The target is a helix-turn-helix protein from Solitalea, possibly one domain of a longer chain; folds of this family commonly bind DNA.

Target sequence: MSMILTDFEYLEETDTKFKKTLAMEIKRARESKRLTQKEFYSATGINIARIETGKQHISVKTLRVVCYTLDISLGGLFNCVRC

The site is mostly helical. Target residues Phe8, Tyr10, Leu11, Phe18, Leu22, Leu74, Leu77 and Phe78 offer greasy surface, ringed by charge: Asp7, Glu12, Asp15 and Glu25 are negative, while Lys17, Lys61, Arg64 and Arg82 are positive. A short loop, His57 to Ser59, adds polar groups.

The structures are predicted, and the binding outcomes are computed from those modelled interfaces; nothing here was measured.

The binder is a 76-residue, three-helix miniprotein. In the starting model, helix 1 lay along the greasy surface, helix 2 reached target Asp7 and Tyr10, and helix 3 sat near target Val60, Lys61 and Arg64.

Starting binder sequence: GEEEEELSDKQLNDILLYLLFLLYYDDKSKHIFIKIFKRNKKRMKKAIKKIKKKNPENADDYKEVFDIFEKAVEKQ

Backbone model:
């Protein structure tokens, strides 16, 4: 069976994998810095616990703040996904 | 989707994040990233310009990610 997919539909299929993978890598990065979710919230105002569920929509702005706070690059975060 | 050509702020945000993932995930995904980015490049640039008028901070964040994509395609 073939499906006709638009670019947006293809990106949405990737979304589930993306959100789960991102949540896992953010959790690993936070834990490697020995930060609790509460400490992260106190420093940033971001509810990282909800992001780490893998079900929260995240903005580009929020992701960049998370990466900055954890001292990793956007590319570095996703390269760990590949490892 | 009733709009044919214009991307909403949320759509642009989601597309940029998905493309960022594709770019870095593996070599197969990077080839897919290149195809999708080139096909939608004009729409994304137009959307960023429109968003800059009403929400310049979001537009600046989107522009920085967009520039990463342009450099990645330039390098092949």
């Amino acid at each position: 069976m073939s499906m006709i997919l638009t670019d947006f539909e293809y990106l949405e299929e990737t979304d589930t994998k993306f959100k789960k993978t991102l949540a896992m890598e953010i959790k690993r990065a936070r834990e490697s810095k020995r930060l609790t979710q509460k400490e992260f919230y106190s420093a940033t105002g971001i509810n990282i616990a909800r992001i780490e569920t893998g079900k929260q929509h995240i903005s580009v702005k929020t992701l960049r703040v998370v990466c900055y706070t954890l001292d990793i690059s956007l590319g570095g975060l996703f390269n760990c996904v590949r490892c | 989707g009733e709009e044919e050509e214009e991307l909403s702020d949320k759509q642009l945000n989601d597309i940029l994040l998905y493309l960022l993932f594709l770019l870095y995930y593996d070599d197969k995904s990077k080839h897919i990233f290149i195809k999708i980015f080139k096909r939608n490049k004009k729409r994304m640039k137009k959307a960023i310009k429109k968003i800059k008028k009403k929400n310049p901070e979001n537009a600046d964040d989107y522009k920085e990610v967009f520039d990463i994509f342009e450099k990645a395609v330039e390098k092949q």

## Round 1: Phe69Val

The substitution Phe69Val, in helix 3 of the binder, had a strongly positive predicted effect and became the parent. Neither side chain steadily touched the target. Elsewhere, binder Gln11 gained contact with target Phe8, Leu22 with Thr14, and Glu64 with Leu74. Perhaps the smaller valine let the binder settle more closely, though the contacts cannot prove it.

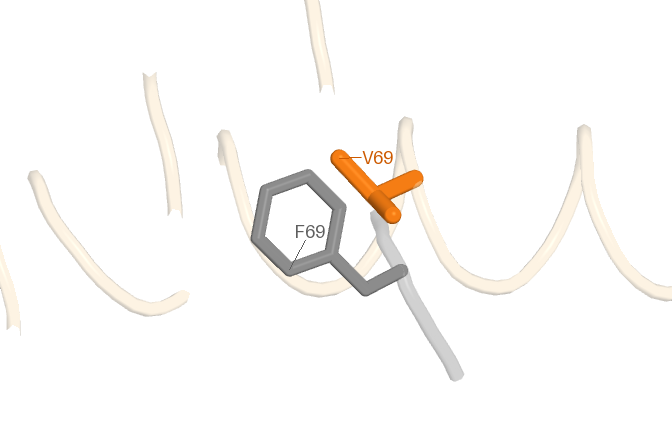
Binder position 69 with Phe69 in gray and Val69 in orange; target residues would be blue, but none lies close enough to be drawn. The close-ups each come from a single predicted structure, whose polar contacts are dashed; some don't hold up in repeat predictions, and the text doesn't count them.

## Round 2: Asn55Asp

Asn55Asp, in a binder loop, left the modelled interface essentially unchanged, so the parent stayed. Neither asparagine nor aspartate steadily touched the target. The added negative charge apparently sat too far from the site to matter.

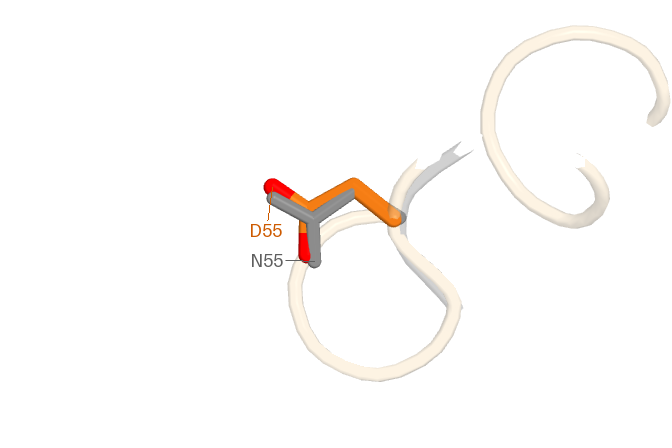
Asn55Asp in the binder loop, with no target residue near enough to be drawn.

## Round 3: Lys30Glu

With Lys30Glu, in helix 2, the modelled interface deteriorated sharply, and the substitution was dropped. Position 30 had no steady target contact before or after. Binder Tyr24 gained target Arg82, while Leu22 lost Thr14. These small shifts do not explain so large a loss. The substitution did reverse a charge, but how that mattered is unclear.

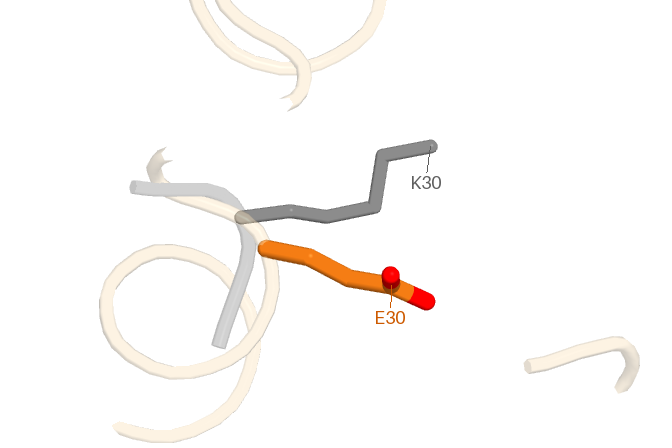
Lys30Glu in helix 2, with the old binder laid onto the new pose and no target residue near enough to be drawn.

## Round 4: Leu20Tyr and Tyr25Asp

Leu20Tyr, in helix 1, was paired with Tyr25Asp, in the following loop. The predicted effect was strongly negative, and the parent was kept. Binder Leu20 had rested on target Phe78; Tyr20 kept that contact and added hydrogen bonds to the backbone of target Leu74 and Gly75. Tyr25 had hydrogen-bonded to target Lys17 and lain against Lys17 and Cys83; Asp25 kept only a salt bridge to Lys17. One possible cost was the loss of tyrosine's broad surface at position 25, but the pair cannot be separated.

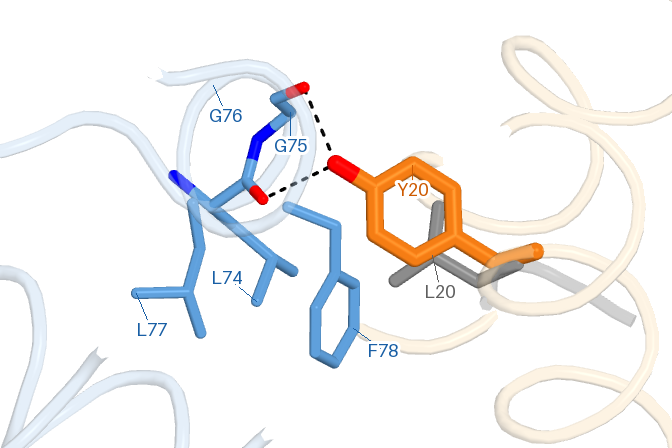
Leu20Tyr in helix 1, beside target Leu74, Gly75, Gly76, Leu77 and Phe78.

## Round 5: Phe21Leu

Phe21Leu, in helix 1, had a strongly negative predicted effect and was not carried forward. Binder Phe21 had touched target Lys17, Phe18, Thr21 and Phe78. Leu21 kept all but Lys17, and binder Ile68 lost Gly75. The likely reason is that leucine, smaller and not aromatic, covered this greasy patch less fully.

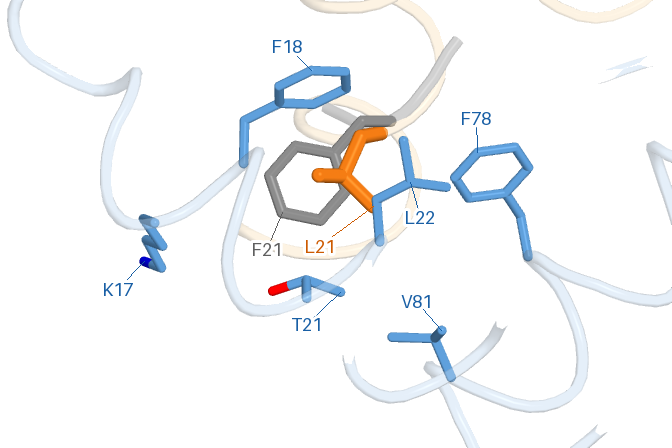
Phe21Leu in helix 1, beside target Lys17, Phe18, Thr21, Leu22, Phe78 and Val81.

## Round 6: Tyr18Lys and Leu20Phe

Two helix 1 substitutions, Tyr18Lys and Leu20Phe, came together. The modelled interface improved clearly, and the double variant became the parent. Binder Tyr18 had hydrogen-bonded to target Asp15 and lain against Leu11, Asp15 and Phe18. Lys18 kept those neighbors, formed a salt bridge with Asp15 and hydrogen-bonded to the backbone of Leu11. Phe20 reached target Leu74 and Leu77 as well as Phe78, which Leu20 had already touched. A positive charge facing Asp15 and a larger greasy ring both plausibly helped, but their shares are unknown.

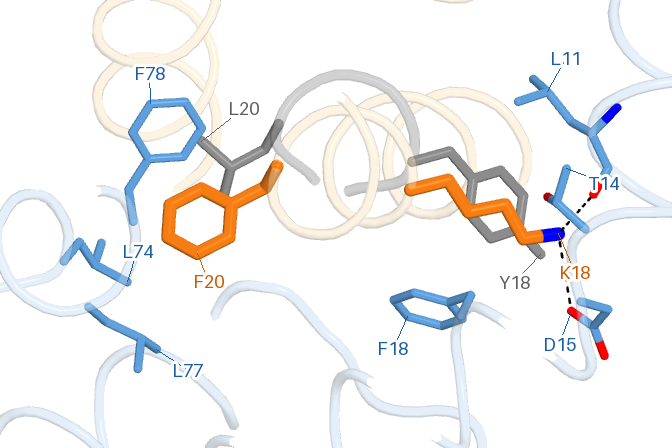
Tyr18Lys and Leu20Phe in helix 1, beside target Leu11, Thr14, Asp15, Phe18, Leu74, Leu77 and Phe78.

## Round 7: Tyr62Phe

Tyr62Phe, in helix 3, removed one hydroxyl group, and the predicted effect was strongly negative. The parent stayed. Both side chains lay against target Val60. Elsewhere, binder Phe20 lost Leu77 and Phe21 lost Glu25, while Phe21 gained Phe78 and binder Asp26 gained a salt bridge to target Lys17. This mixed picture does not explain the size of the drop.

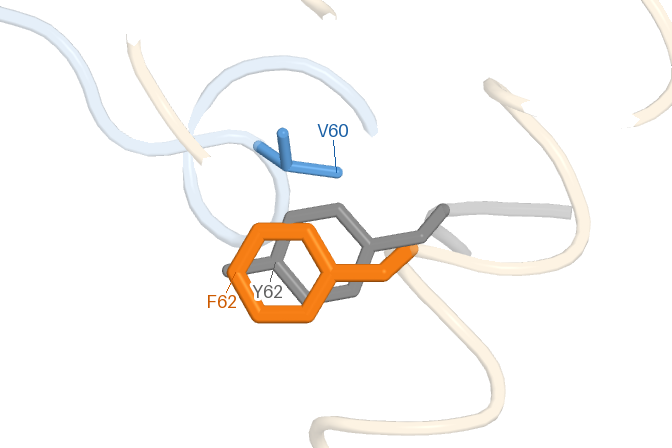
Tyr62Phe in helix 3, beside target Val60.

## Round 8: Tyr25Phe and Tyr62Phe

Tyr25Phe, in the loop, joined Tyr62Phe, in helix 3. The modelled interface again deteriorated sharply, leaving the parent in place. Binder Tyr25 had rested on target Lys17; Phe25 turned to Thr21, Glu25 and Val81. Position 62 still touched Val60. Since Tyr62Phe alone had already been strongly unfavorable against this same parent, the result says little about Phe25 itself.

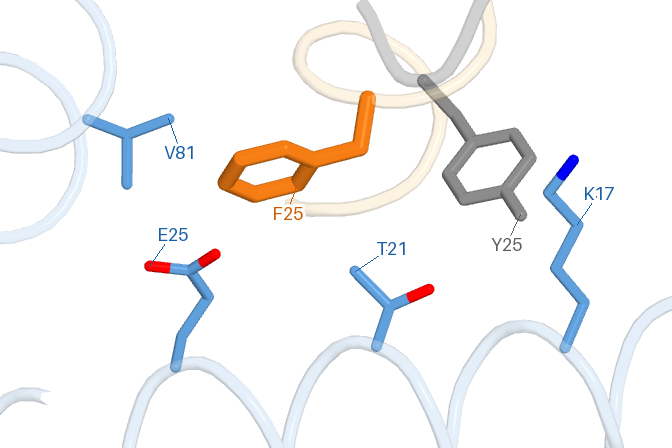
Tyr25Phe in the binder loop, beside target Lys17, Thr21, Glu25 and Val81.

## Round 9: Asn13Asp

For Asn13Asp, in helix 1, the predicted effect was strongly negative, and the parent was retained. Binder Asn13 had hydrogen-bonded to the backbone of target Ile58 and Val60 and lain against Ser59. Asp13 kept the bond to Val60 but lost the one to Ile58, though it touched His57 and Ser59. A neutral amide probably suited this pair of backbone partners better than a charged carboxylate.

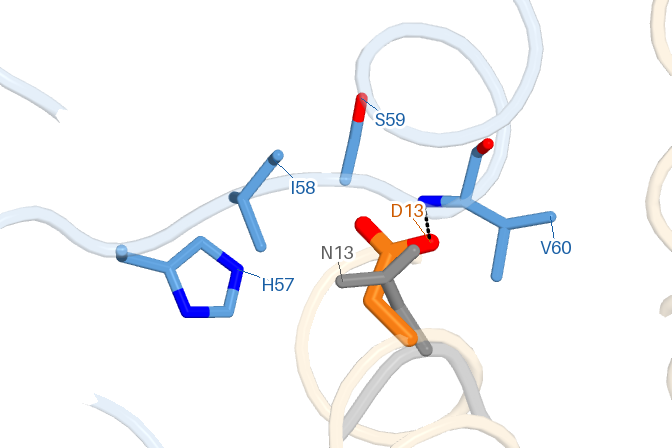
Asn13Asp in helix 1, beside target His57, Ile58, Ser59 and Val60.

## Round 10: Ile15Met

Ile15Met, in helix 1, caused a large deterioration in the modelled interface and was set aside. Both side chains touched target Phe8 and Leu11, so the direct contacts looked alike. Binder Phe21 lost Glu25 and Leu63, while Tyr25 gained Thr21 and Val81. Methionine is greasy too, but longer and more flexible; that may have disturbed the fit, although the contacts do not settle it.

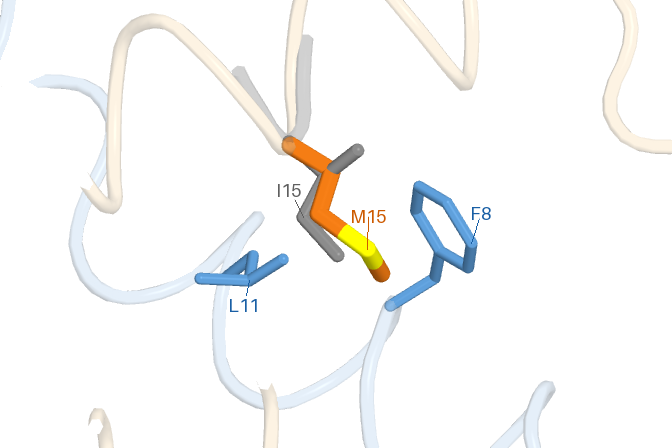
Ile15Met in helix 1, beside target Phe8 and Leu11.

## Round 11: Tyr24Ser

Tyr24Ser, in the loop after helix 1, had a neutral predicted effect, so the parent did not change. Binder Tyr24 had lain against target Phe78 and Arg82. Ser24 lost Phe78 but stayed against Arg82, to which its own backbone now hydrogen-bonded. That new bond may have offset the lost aromatic surface.

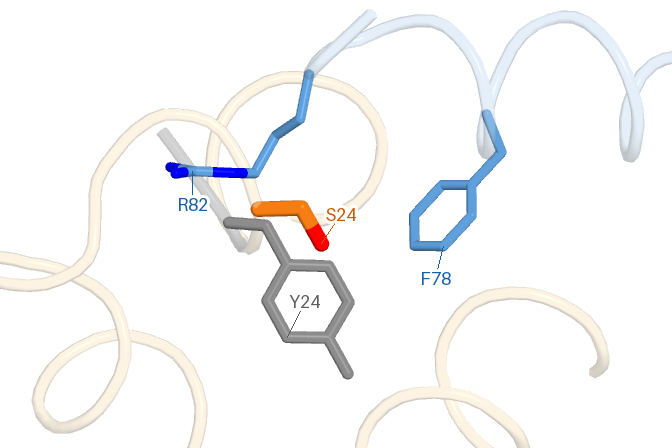
Tyr24Ser in the binder loop, beside target Phe78 and Arg82.

## Round 12: Ile36Lys

Ile36Lys, in helix 2, had a strongly negative predicted effect and was rejected. Binder Ile36 had lain against target Asp7 and Tyr10. With Lys36, the model no longer placed the binder reliably, so its contacts cannot be read. Asp7 might seem to invite a lysine, but the loss of a greasy side chain beside Tyr10 probably cost more.

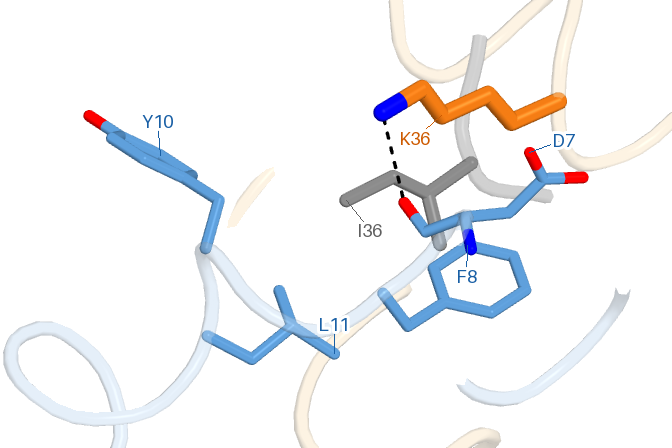
Ile36Lys in helix 2, beside target Asp7, Phe8, Tyr10 and Leu11.

## Round 13: Asn13Asp and Lys30Glu

Asn13Asp, in helix 1, was combined with Lys30Glu, in helix 2. The modelled interface deteriorated by a wide margin, and the parent remained. Asp13 again kept its bond to the backbone of target Val60 and lost that to Ile58; position 30 still touched nothing steadily. Asn13Asp had been strongly unfavorable alone against this parent, so the added effect of Glu30 cannot be read here.

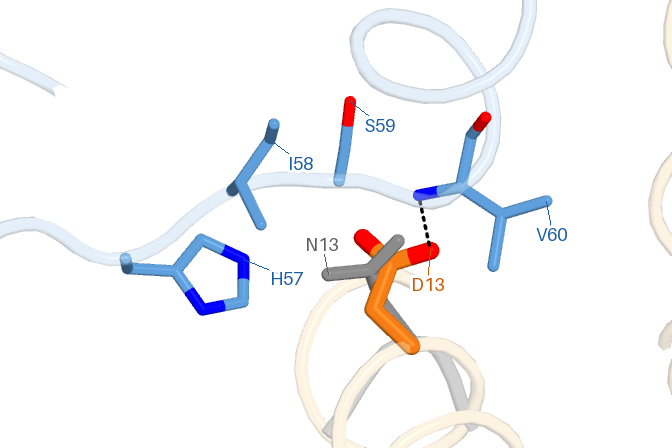
Asn13Asp in helix 1, from the pair with Lys30Glu, beside target His57, Ile58, Ser59 and Val60.

## Round 14: Asn13Asp and Tyr24Ser

Asn13Asp, in helix 1, met Tyr24Ser, in the loop. The predicted effect was strongly negative, and neither was adopted. Asp13 lost the Ile58 bond once more, and Ser24 made only marginal contact with target Phe78, Val81 and Arg82. Because Tyr24Ser alone had been neutral, Asp13 is the likelier source of the loss.

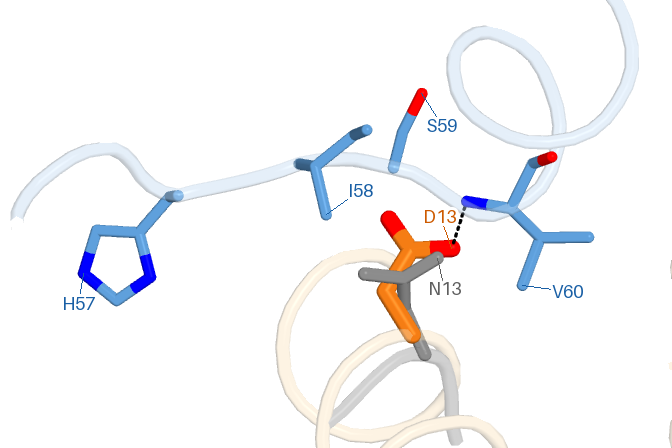
Asn13Asp in helix 1, from the pair with Tyr24Ser, beside target His57, Ile58, Ser59 and Val60.

## Round 15: Asn13Asp and Tyr62Phe

Asn13Asp, in helix 1, was paired with Tyr62Phe, in helix 3. A large deterioration in the modelled interface followed, and the parent stood. Asp13 kept Val60 but not the Ile58 bond; Phe62 still touched Val60. Each substitution had been strongly unfavorable alone, and together they offered no rescue.

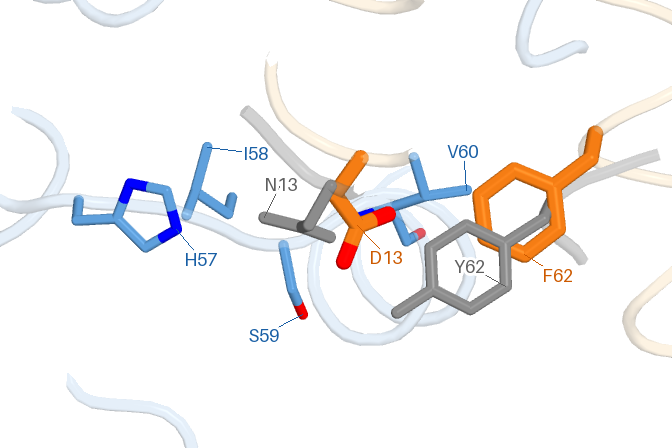
Asn13Asp and Tyr62Phe, beside target His57, Ile58, Ser59 and Val60.

## Round 16: Lys30Glu

Lys30Glu, in helix 2, was tested singly on the current parent. Its predicted effect was strongly negative, so it was not kept. Position 30 again had no steady target contact. Binder Glu64 gained a salt bridge to target Arg64, while Phe20 lost Leu77 and Phe21 lost Glu25. The contacts leave the cause open.

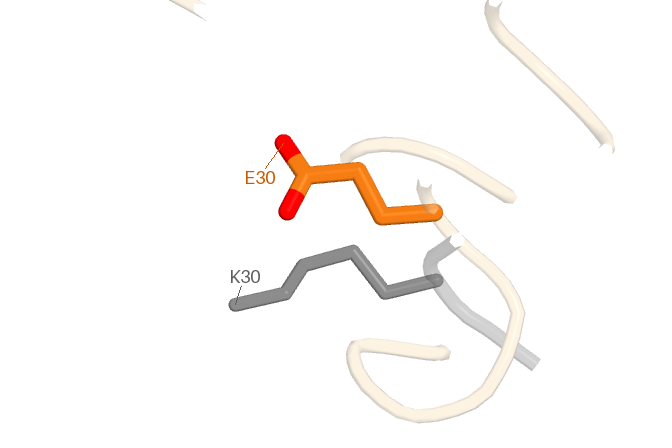
Lys30Glu in helix 2 on the later parent, with no target residue near enough to be drawn.

## The overall best

The best design was the parent set in round 6: the starting binder plus Phe69Val, Tyr18Lys and Leu20Phe. It was predicted to be far better than the start.

Final binder sequence: GEEEEELSDKQLNDILLKLFFLLYYDDKSKHIFIKIFKRNKKRMKKAIKKIKKKNPENADDYKEVFDIVEKAVEKQ

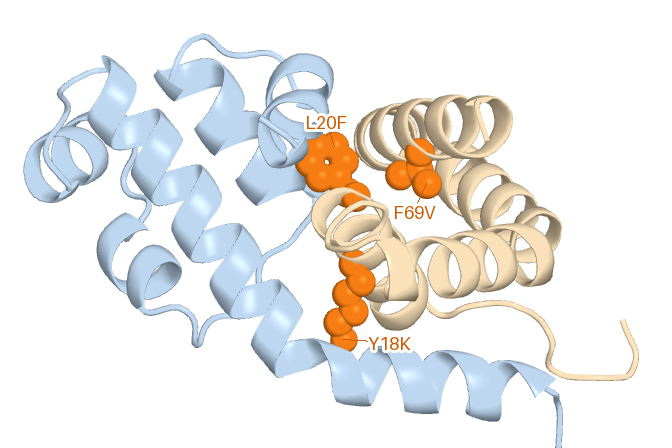
The whole final complex, with the target pale blue, the binder pale orange and the side chains that differ from the start shown as orange spheres.

## What this target wants from a binder

The predictions favor a greasy helix 1. Phenylalanine at position 21 should stay, since leucine was much worse, and isoleucine at 15 outperformed methionine against target Phe8 and Leu11. Phenylalanine at 20, facing Leu74, Leu77 and Phe78, and lysine at 18, facing Asp15, were favorable as a pair; their separate worth is untested.

Position 13 wants a neutral, hydrogen-bonding asparagine for the target's Ile58 and Val60 backbone. Aspartate was unfavorable every time. In helix 2, position 36 wants isoleucine beside Tyr10, not lysine. In helix 3, tyrosine at 62 is favored over phenylalanine, for reasons the contacts do not show.

Positions away from the target matter too. Valine at 69 was favored over phenylalanine, and glutamate at 30 should be avoided. By contrast, position 55 accepted aspartate, and position 24 accepted serine when changed alone. Position 25 remains unresolved, because it was never changed by itself.